The target was the minor tail protein from Caudoviricetes.

Target sequence: MSLVPIPLVVSQRISELATRRAREGLSRRNWSEAARASLQPAPAVGQVGIKTSLRYLMYQNRGIKPFLMTSLEGKTVPIKGKLFRVKGVGLPGWGYQDRKYNPIKGSIWREQRWRHPGIRPERFLENAISQAILESKAGLQEEVMRALRGEQER

Starting minibinder sequence: MSNKNMVKLSTEDIKKILEIFDKLGDPKVIPEVAAKFIEGGSEYELEIFVLVIIALSIEAKKNGDEELYKEYEKILDELYDAIDEKEENQ

Predicted starting complex, target first:
């Protein structure tokens, strides 16, 4: 016996409220209008949600575990709202074998070892959904009770 | 496109959140309930509980109940530590 899913109209209402609360949270943190506008409700039958077109925003939300950033050599990356240019990625001591710029004593010595330190998850999107659920609590409890009565009548 | 661009909660997740809200109607029981989740809860259960406490802390702050808000912040710190510990041990 499965749980009766929340109707789409309810999911839409909750998702829209949650998106509004998430945008308000970003505004209080001085995030750009583009970041706030990237948040959209993502409702479906039986589920509420928020989506964003900005991958960086999702990285801040879910966090990122530490990793070696070999694909980012020469690129600029945002970390906790600051931009960093990745000049090289590798272990200390051993660099690329291009010796034209550093001909002294063989291999190019590199102090730089680019390991992304990770990002602690903020979960502001999940928090916004939970806040929207609390604000809609009485209505949601009624929908659950209606579903249980319907299953019993069968 | 993958689910990487969205956060969603199912009807089952919402039901669990609502059940926990009902259990925490009396603020006096919250430290005891939190301790049980920290001791025996799965990572999923801890994360759901965190979502509940955050919603309650926001409500407490709106109501000007600074003492309750500080209690929720303490509980959240303990919950996040418990979640981090489970991730390290896996």
């Amino acid at each position: 016996m499965s749980l009766v899913p929340i109707p789409l109209v309810v999911s839409q209402r909750i998702s829209e409220l949650a998106t509004r609360r998430a945008r308000e949270g970003l505004s209080r943190r001085n995030w750009s209008e583009a970041a706030r506008a990237s948040l959209q409700p993502a409702p479906a039958v039986g589920q509420v949600g928020i989506k964003t077109s900005l991958r960086y925003l999702m990285y801040q939300n879910r966090g990122i575990k530490p990793f070696l950033m070999t694909s980012l050599e020469g690129k600029t990356v945002p970390i906790k709202g600051k931009l960093f240019r990745v000049k090289g990625v590798g272990l200390p001591g051993w660099g690329y074998q291009d010796r034209k710029y550093n001909p002294i004593k063989g291999s190019i010595w590199r102090e730089q070892r680019w390991r992304h330190p990770g990002i602690r998850p903020e979960r502001f999107l999940e928090n916004a959904i939970s806040q929207a659920i609390l604000e809609s609590k009485a209505g949601l409890q009624e929908e659950v009770m209606r579903a249980l009565r319907g299953e019993q009548e069968r | 496109m993958s689910n990487k661009n969205m956060v969603k909660l199912s009807t089952e997740d919402i039901k669990k959140i609502l059940e926990i809200f009902d259990k925490l109607g009396d603020p006096k029981v919250i430290p005891e309930v939190a301790a049980k989740f920290i001791e025996g809860g799965s990572e999923y259960e801890l994360e759901i509980f965190v979502l509940v406490i955050i919603a309650l802390s926001i409500e407490a702050k709106k109501n000007g109940d600074e003492e309750l808000y500080k209690e929720y912040e303490k509980i959240l710190d303990e919950l996040y530590d418990a979640i981090d510990e489970k991730e390290e041990n896996q």

Nothing here was measured experimentally; the structures and binding effects were all computational predictions.

## Variant 1: L9F

Predicted binding verdict for L9F in the binder: improved. On the binder's strand, L9 made a backbone hydrogen bond with target V48 and rested against target I129. Phenylalanine kept both contacts and also reached target E126, so the larger ring probably covered this surface more fully. A few contacts shifted elsewhere, with binder A55 losing target S130 and L134. This variant became the reference.

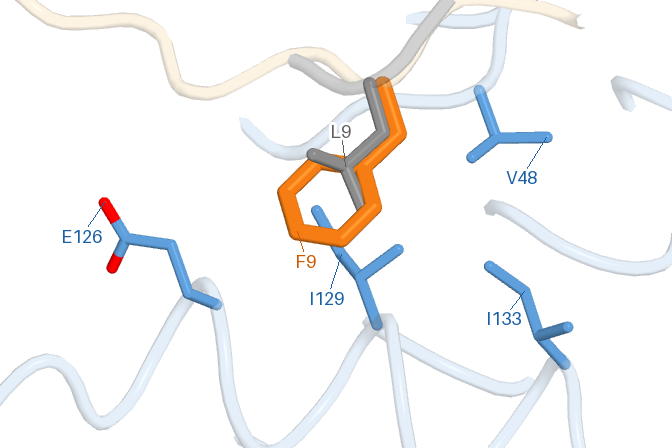
L9F beside target V48, E126, I129 and I133, with the old side chain gray, the new one orange and target residues blue. In every panel, a dashed line is a polar contact in that particular model; the description keeps to bonds found in a majority of the models.

## Variant 2: I14A, I17M, E85I

Together, I14A, I17M and E85I were predicted to disfavor binding. In the binder's first helix, I14 had nestled among target I6, V48, I133 and L140, whereas alanine only grazed I6 and I133. Binder M17 kept target I133 but traded L134 for S130, and position 85 made no lasting contact either way. Lost hydrophobic packing at 14 was a plausible cause, though not isolated. The reference stood.

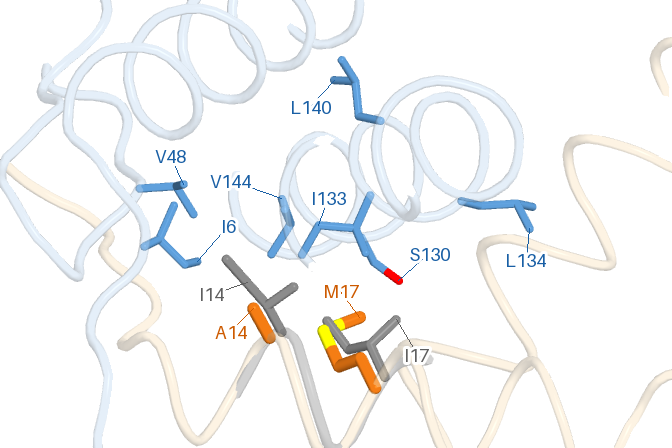
I14A and I17M near target I6, V48, S130, I133, L134 and L140.

## Variant 3: L51A

Think of L51A as a large downgrade to predicted binding. In the binder's third helix, L51 had lain against target E126 and N127 while its backbone hydrogen-bonded to target S130. The alanine variant could not be placed reliably on the target, leaving no new contacts to compare, but the result suggested that leucine's bulk helped seat this helix. The swap was dropped.

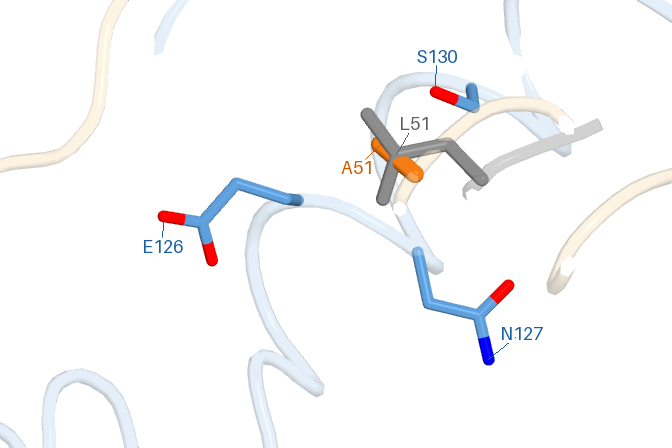
L51A with target E126, N127 and S130.

## Variant 4: K15F, I58Y, Y80F

For the binder carrying K15F, I58Y and Y80F, modelled association was disfavored relative to the reference. In the first helix, F15 kept target V144 but exchanged L148 for L3. In the third, Y58 retained target Q131 and added R28, while F80 in the fourth lost tyrosine's faint contact with target R120. These contacts did not clearly explain the decline, and none of the swaps was kept.

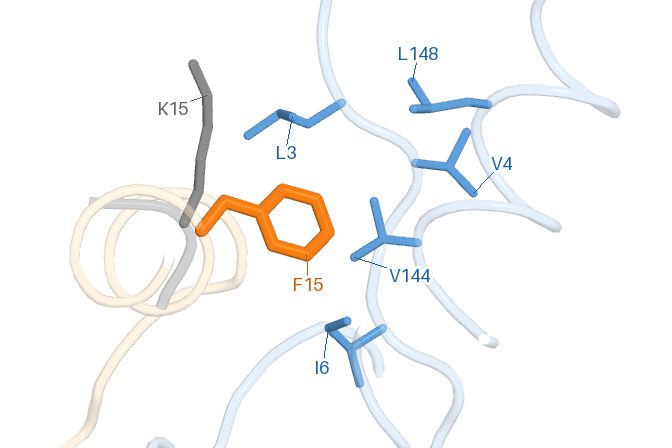
K15F near target L3, V144 and L148.

## Variant 5: I14V, L18F, I54M

As far as predicted binding went, I14V with L18F and I54M was detrimental. The shorter V14 no longer reached target V48 or L140. One helical turn along, F18 picked up target L134 but lost Q141 and V144, while M54 met target N127 just as isoleucine had. All three positions stayed hydrophobic, which suggested that side-chain shape mattered too. The reference was unchanged.

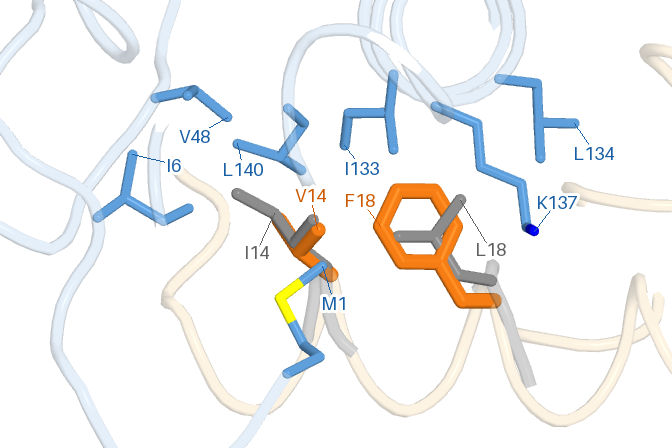
L18F and I14V among target I6, V48, I133, L134, K137 and L140.

## Variant 6: I17K, L18Q, I58V

The computed binding verdict on I17K, L18Q and I58V: much worse. Binder I17 had touched target I133 and L134, L18 had spanned target residues from I133 to V144, and I58 had met target Q131. No dependable bound structure emerged for the variant. Placing charged and polar groups against a largely hydrophobic surface was probably costly, since they must shed water to be buried. The reference stayed.

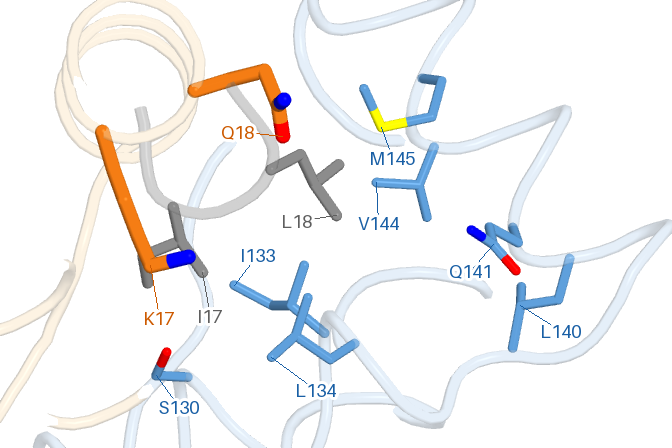
L18Q and I17K near target I133, L134, L140, Q141 and V144.

## Variant 7: G25A, E59Q, E87K

G25A, E59Q and E87K in the binder were predicted to favor binding. In the third helix, E59 had lacked a stable contact in the reference, but Q59 settled against target L134. Binder A55 and L56 joined it there, and A55 regained target S130, although binder I17 let go of L134.

Positions 25 and 87 had no persistent target contact before or after. Neutral glutamine may have sat more comfortably beside leucine, and alanine may have steadied the first helix better than glycine, but the effects could not be separated. All three swaps entered the new reference.

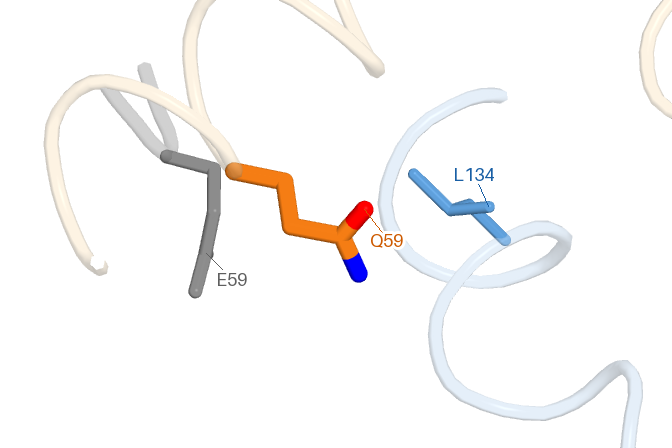
E59Q beside target L134.

## Variant 8: K15F, E19R, L51V

K15F, E19R and L51V amounted to a large downgrade in predicted binding. F15 kept target L3 and added V144, and position 19 stayed out of contact. V51 still touched target E126 and S130 but lost N127, while binder A55 slipped off target L134. Valine is shorter than leucine and less suited to helices, which may have mattered, though K15F had also appeared in an earlier losing variant. The set was discarded.

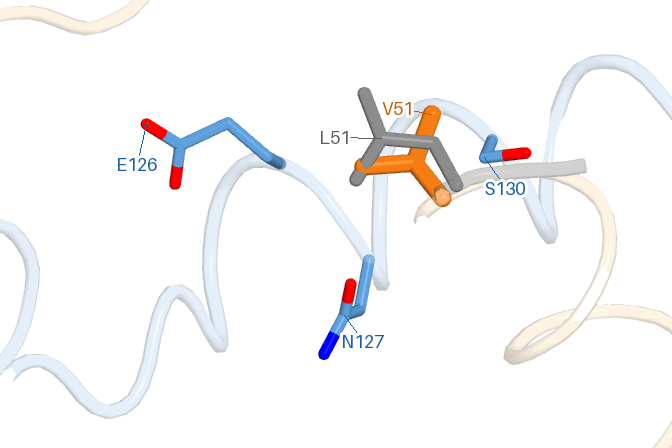
L51V with target E126, N127 and S130.

## Variant 9: L51A

With L51A alone on the updated reference, predicted association was strongly disfavored. Where leucine had covered target E126 and N127 and hydrogen-bonded through its backbone to S130, alanine merely brushed S130. Binder L56 also lost target L134, consistent with a loosening of the third helix. Leucine was retained.

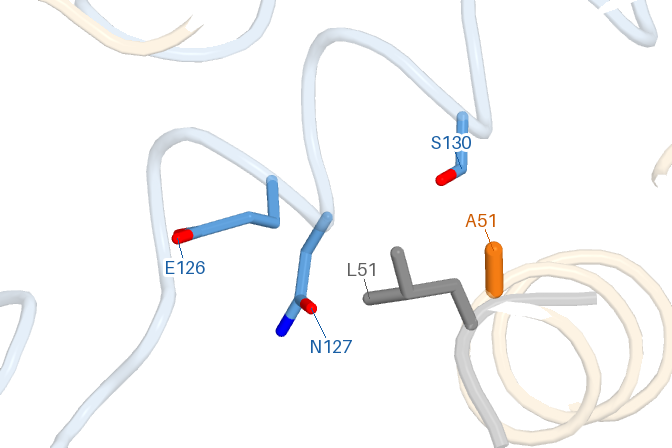
L51A alongside target E126, N127 and S130.

## Variant 10: K4L, K8F, V52A

For predicted binding, K4L, K8F and V52A together were beneficial. In the binder's opening loop, K4 had sat near target R55, another positive charge; leucine removed that pairing and lightly touched target M58 and R62. On the strand, F8 lay against target Q47 as lysine had, and in the third helix A52 skimmed target S130 as valine had.

Binder F9 also gained target I133, and binder I17 gained target S130. Relief of charge repulsion was a reasonable explanation, but no swap was tested alone. This variant became the reference.

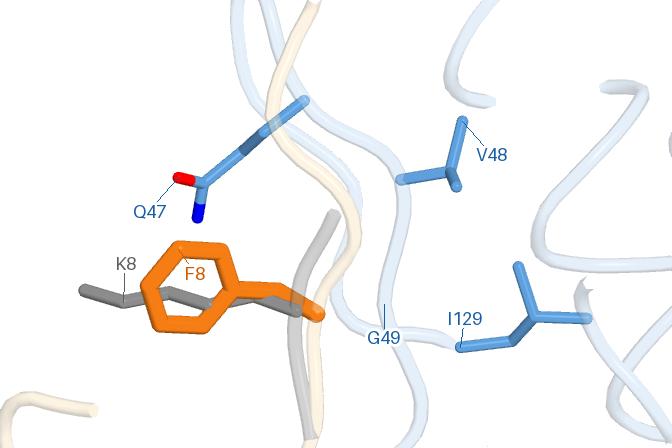
K8F near target Q47, V48, G49 and I129.

## Variant 11: L51A

Predicted binding verdict for L51A in this background: worsened. A51 kept the backbone hydrogen bond to target S130 but gave up the packing against E126 and N127, pointing to the side chain as the missing piece. New contacts elsewhere, including binder L18 with target V144 and binder F21 with target I133, may have made the penalty milder than before. The reference held.

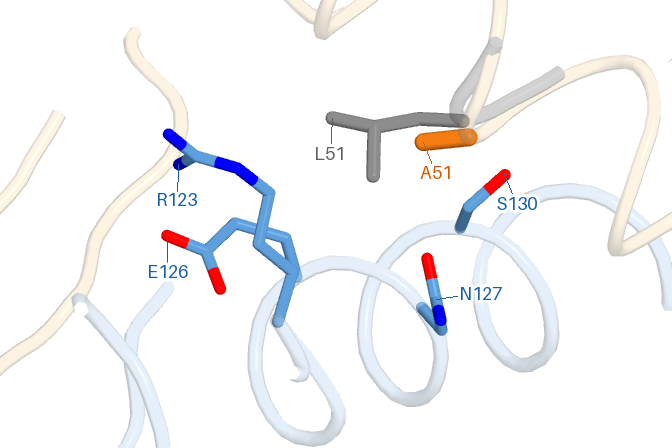
L51A near target R123, E126, N127 and S130.

## Variant 12: I58K, N63D, I75T

I58K, N63D and I75T had a roughly neutral influence on modelled binding. K58 lost isoleucine's contact with target Q131 and brought a positive charge near target R28, while positions 63 and 75 had no regular target partner before or after. The contacts alone would have suggested a penalty, so position 58 seemed fairly tolerant. The swaps were not carried forward.

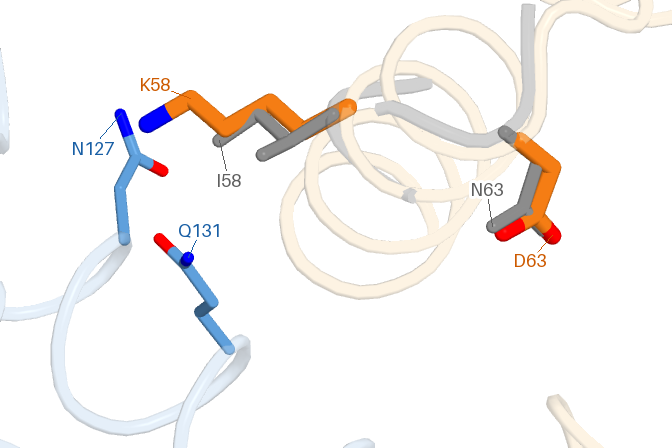
I58K and N63D with target N127 and Q131.

## Variant 13: E12K, L51A, D84E

Think of E12K, L51A and D84E as a predicted downgrade to binding. Position 12 in the first helix touched target L3 with either charge. A51 again lost target E126 and N127, and in the fourth helix E84 failed to keep aspartate's salt bridge with target R120. Since L51A alone had already hurt, any cost of losing that bridge remained uncertain. The reference was kept.

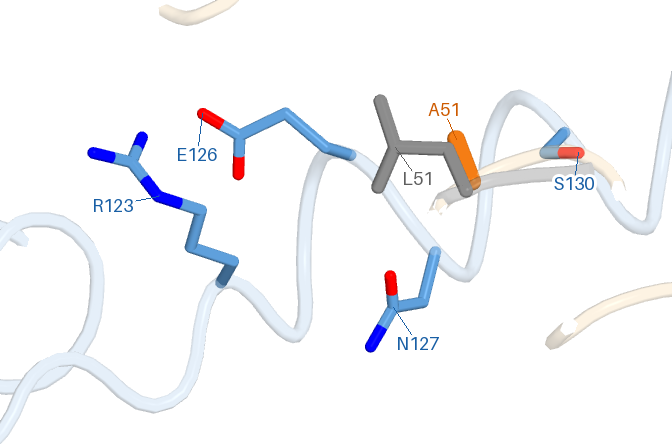
L51A beside target R123, E126, N127 and S130.

## Variant 14: M6G, F8I, L51A

For the binder carrying M6G, F8I and L51A, computed association fell far below the reference. On the strand, M6 had leaned on target K51, whereas glycine made only glancing contacts; I8 still met target Q47. Binder A51 retained just its backbone bond to target S130. The drop exceeded that of L51A alone on this reference, perhaps because flexible glycine both removed packing and weakened the strand. Nothing was adopted.

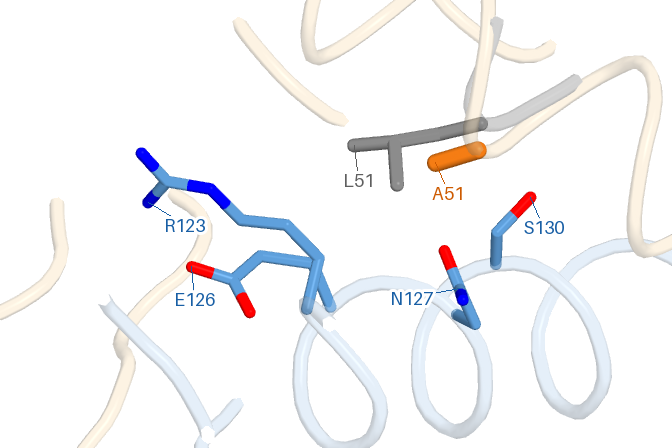
L51A among target R123, E126, N127 and S130.

## Variant 15: F9A, K15R, L51A

As far as predicted binding went, F9A, K15R and L51A were highly detrimental. A9 preserved the backbone bond to target V48 but lost the ring's contacts with target E126, I129 and I133. R15 kept target L148 and added L3, while A51 lost target E126 and N127. Trimming two large side chains that met the same target helix likely compounded the damage. The reference remained.

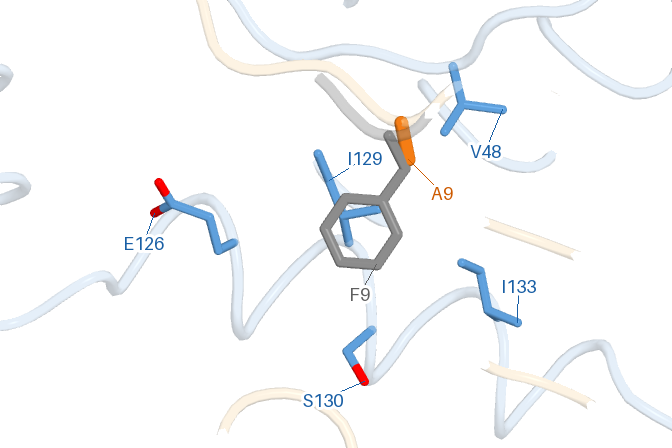
F9A near target V48, E126, I129 and I133.

## Variant 16: E12W, F21S, D84E

The modelled binding verdict on E12W, F21S and D84E: worse. W12 touched target L3 as glutamate had, finding no new partner despite its size. Further along the first helix, F21 had pressed against target L134 and K137, but serine scarcely reached L134. E84 again lacked the salt bridge to target R120. Either loss could have contributed, and the variant was set aside.

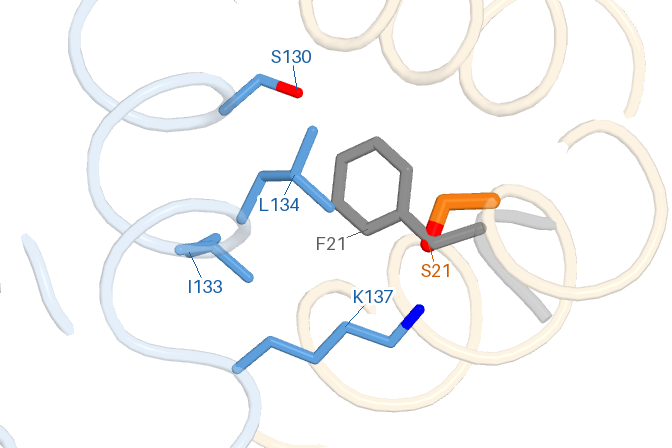
F21S with target S130, I133, L134 and K137.

## Variant 17: V7T, E47G, Q59D

V7T, E47G and Q59D within the binding region were predicted to disfavor binding strongly. T7 kept the strand's backbone bond to target I50 and its contact with L125, but lost M58 and E126. G47 gave up the salt bridge to target R123, while D59 still touched target L134. A hydroxyl in a hydrophobic site, glycine in a helix and a charge beside leucine were all plausible costs on top of the lost bridge. The reference stood.

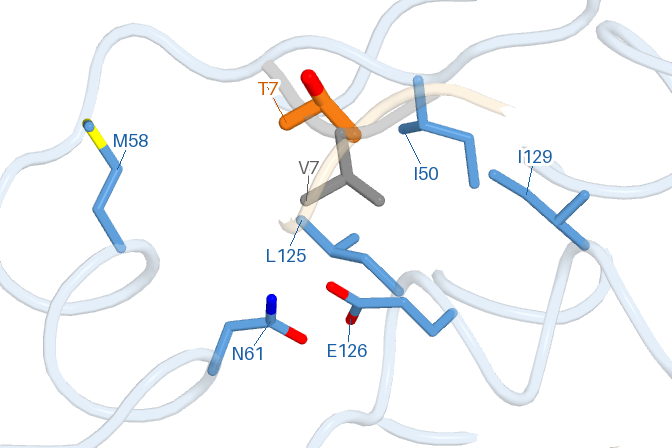
V7T near target I50, M58, L125 and E126.

## The best design and what the target favored

The best design was variant 10, carrying K4L, K8F, L9F, G25A, V52A, E59Q and E87K. It was predicted to bind far better than the start, with a confidently modelled interface.

Final sequence: MSNLNMVFFSTEDIKKILEIFDKLADPKVIPEVAAKFIEGGSEYELEIFVLAIIALSIQAKKNGDEELYKEYEKILDELYDAIDEKKENQ

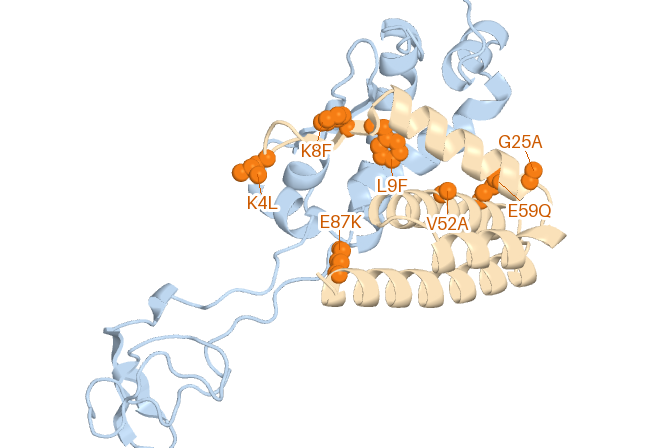
The final complex, with the target pale blue, the binder pale orange and side chains that differ from the start as orange spheres.

The predictions favored a binder whose backbone paired with target V48, I50 and T52, with hydrophobic V7 and aromatic F9 reaching target L125, E126 and I129. In the binder's first helix, they favored substantial nonpolar side chains, I14, I17, L18 and F21, around target I133, L134 and K137, although that evidence came from combined swaps. The clearest preference was for binder L51 against target E126 and N127.

Around this core, the best model held salt bridges from binder D22, E47, K62 and D84 to target K137, R123, E135 and R120, respectively. Uncharged residues at binder positions 4 and 59 accompanied gains, and position 58 appeared more forgiving. The predictions argued most firmly against shrinking binder L51, and more tentatively against trimming positions 9 or 14, putting polar residues at 7, 17, 18 or 21, introducing glycine at 6 or 47, or lengthening D84.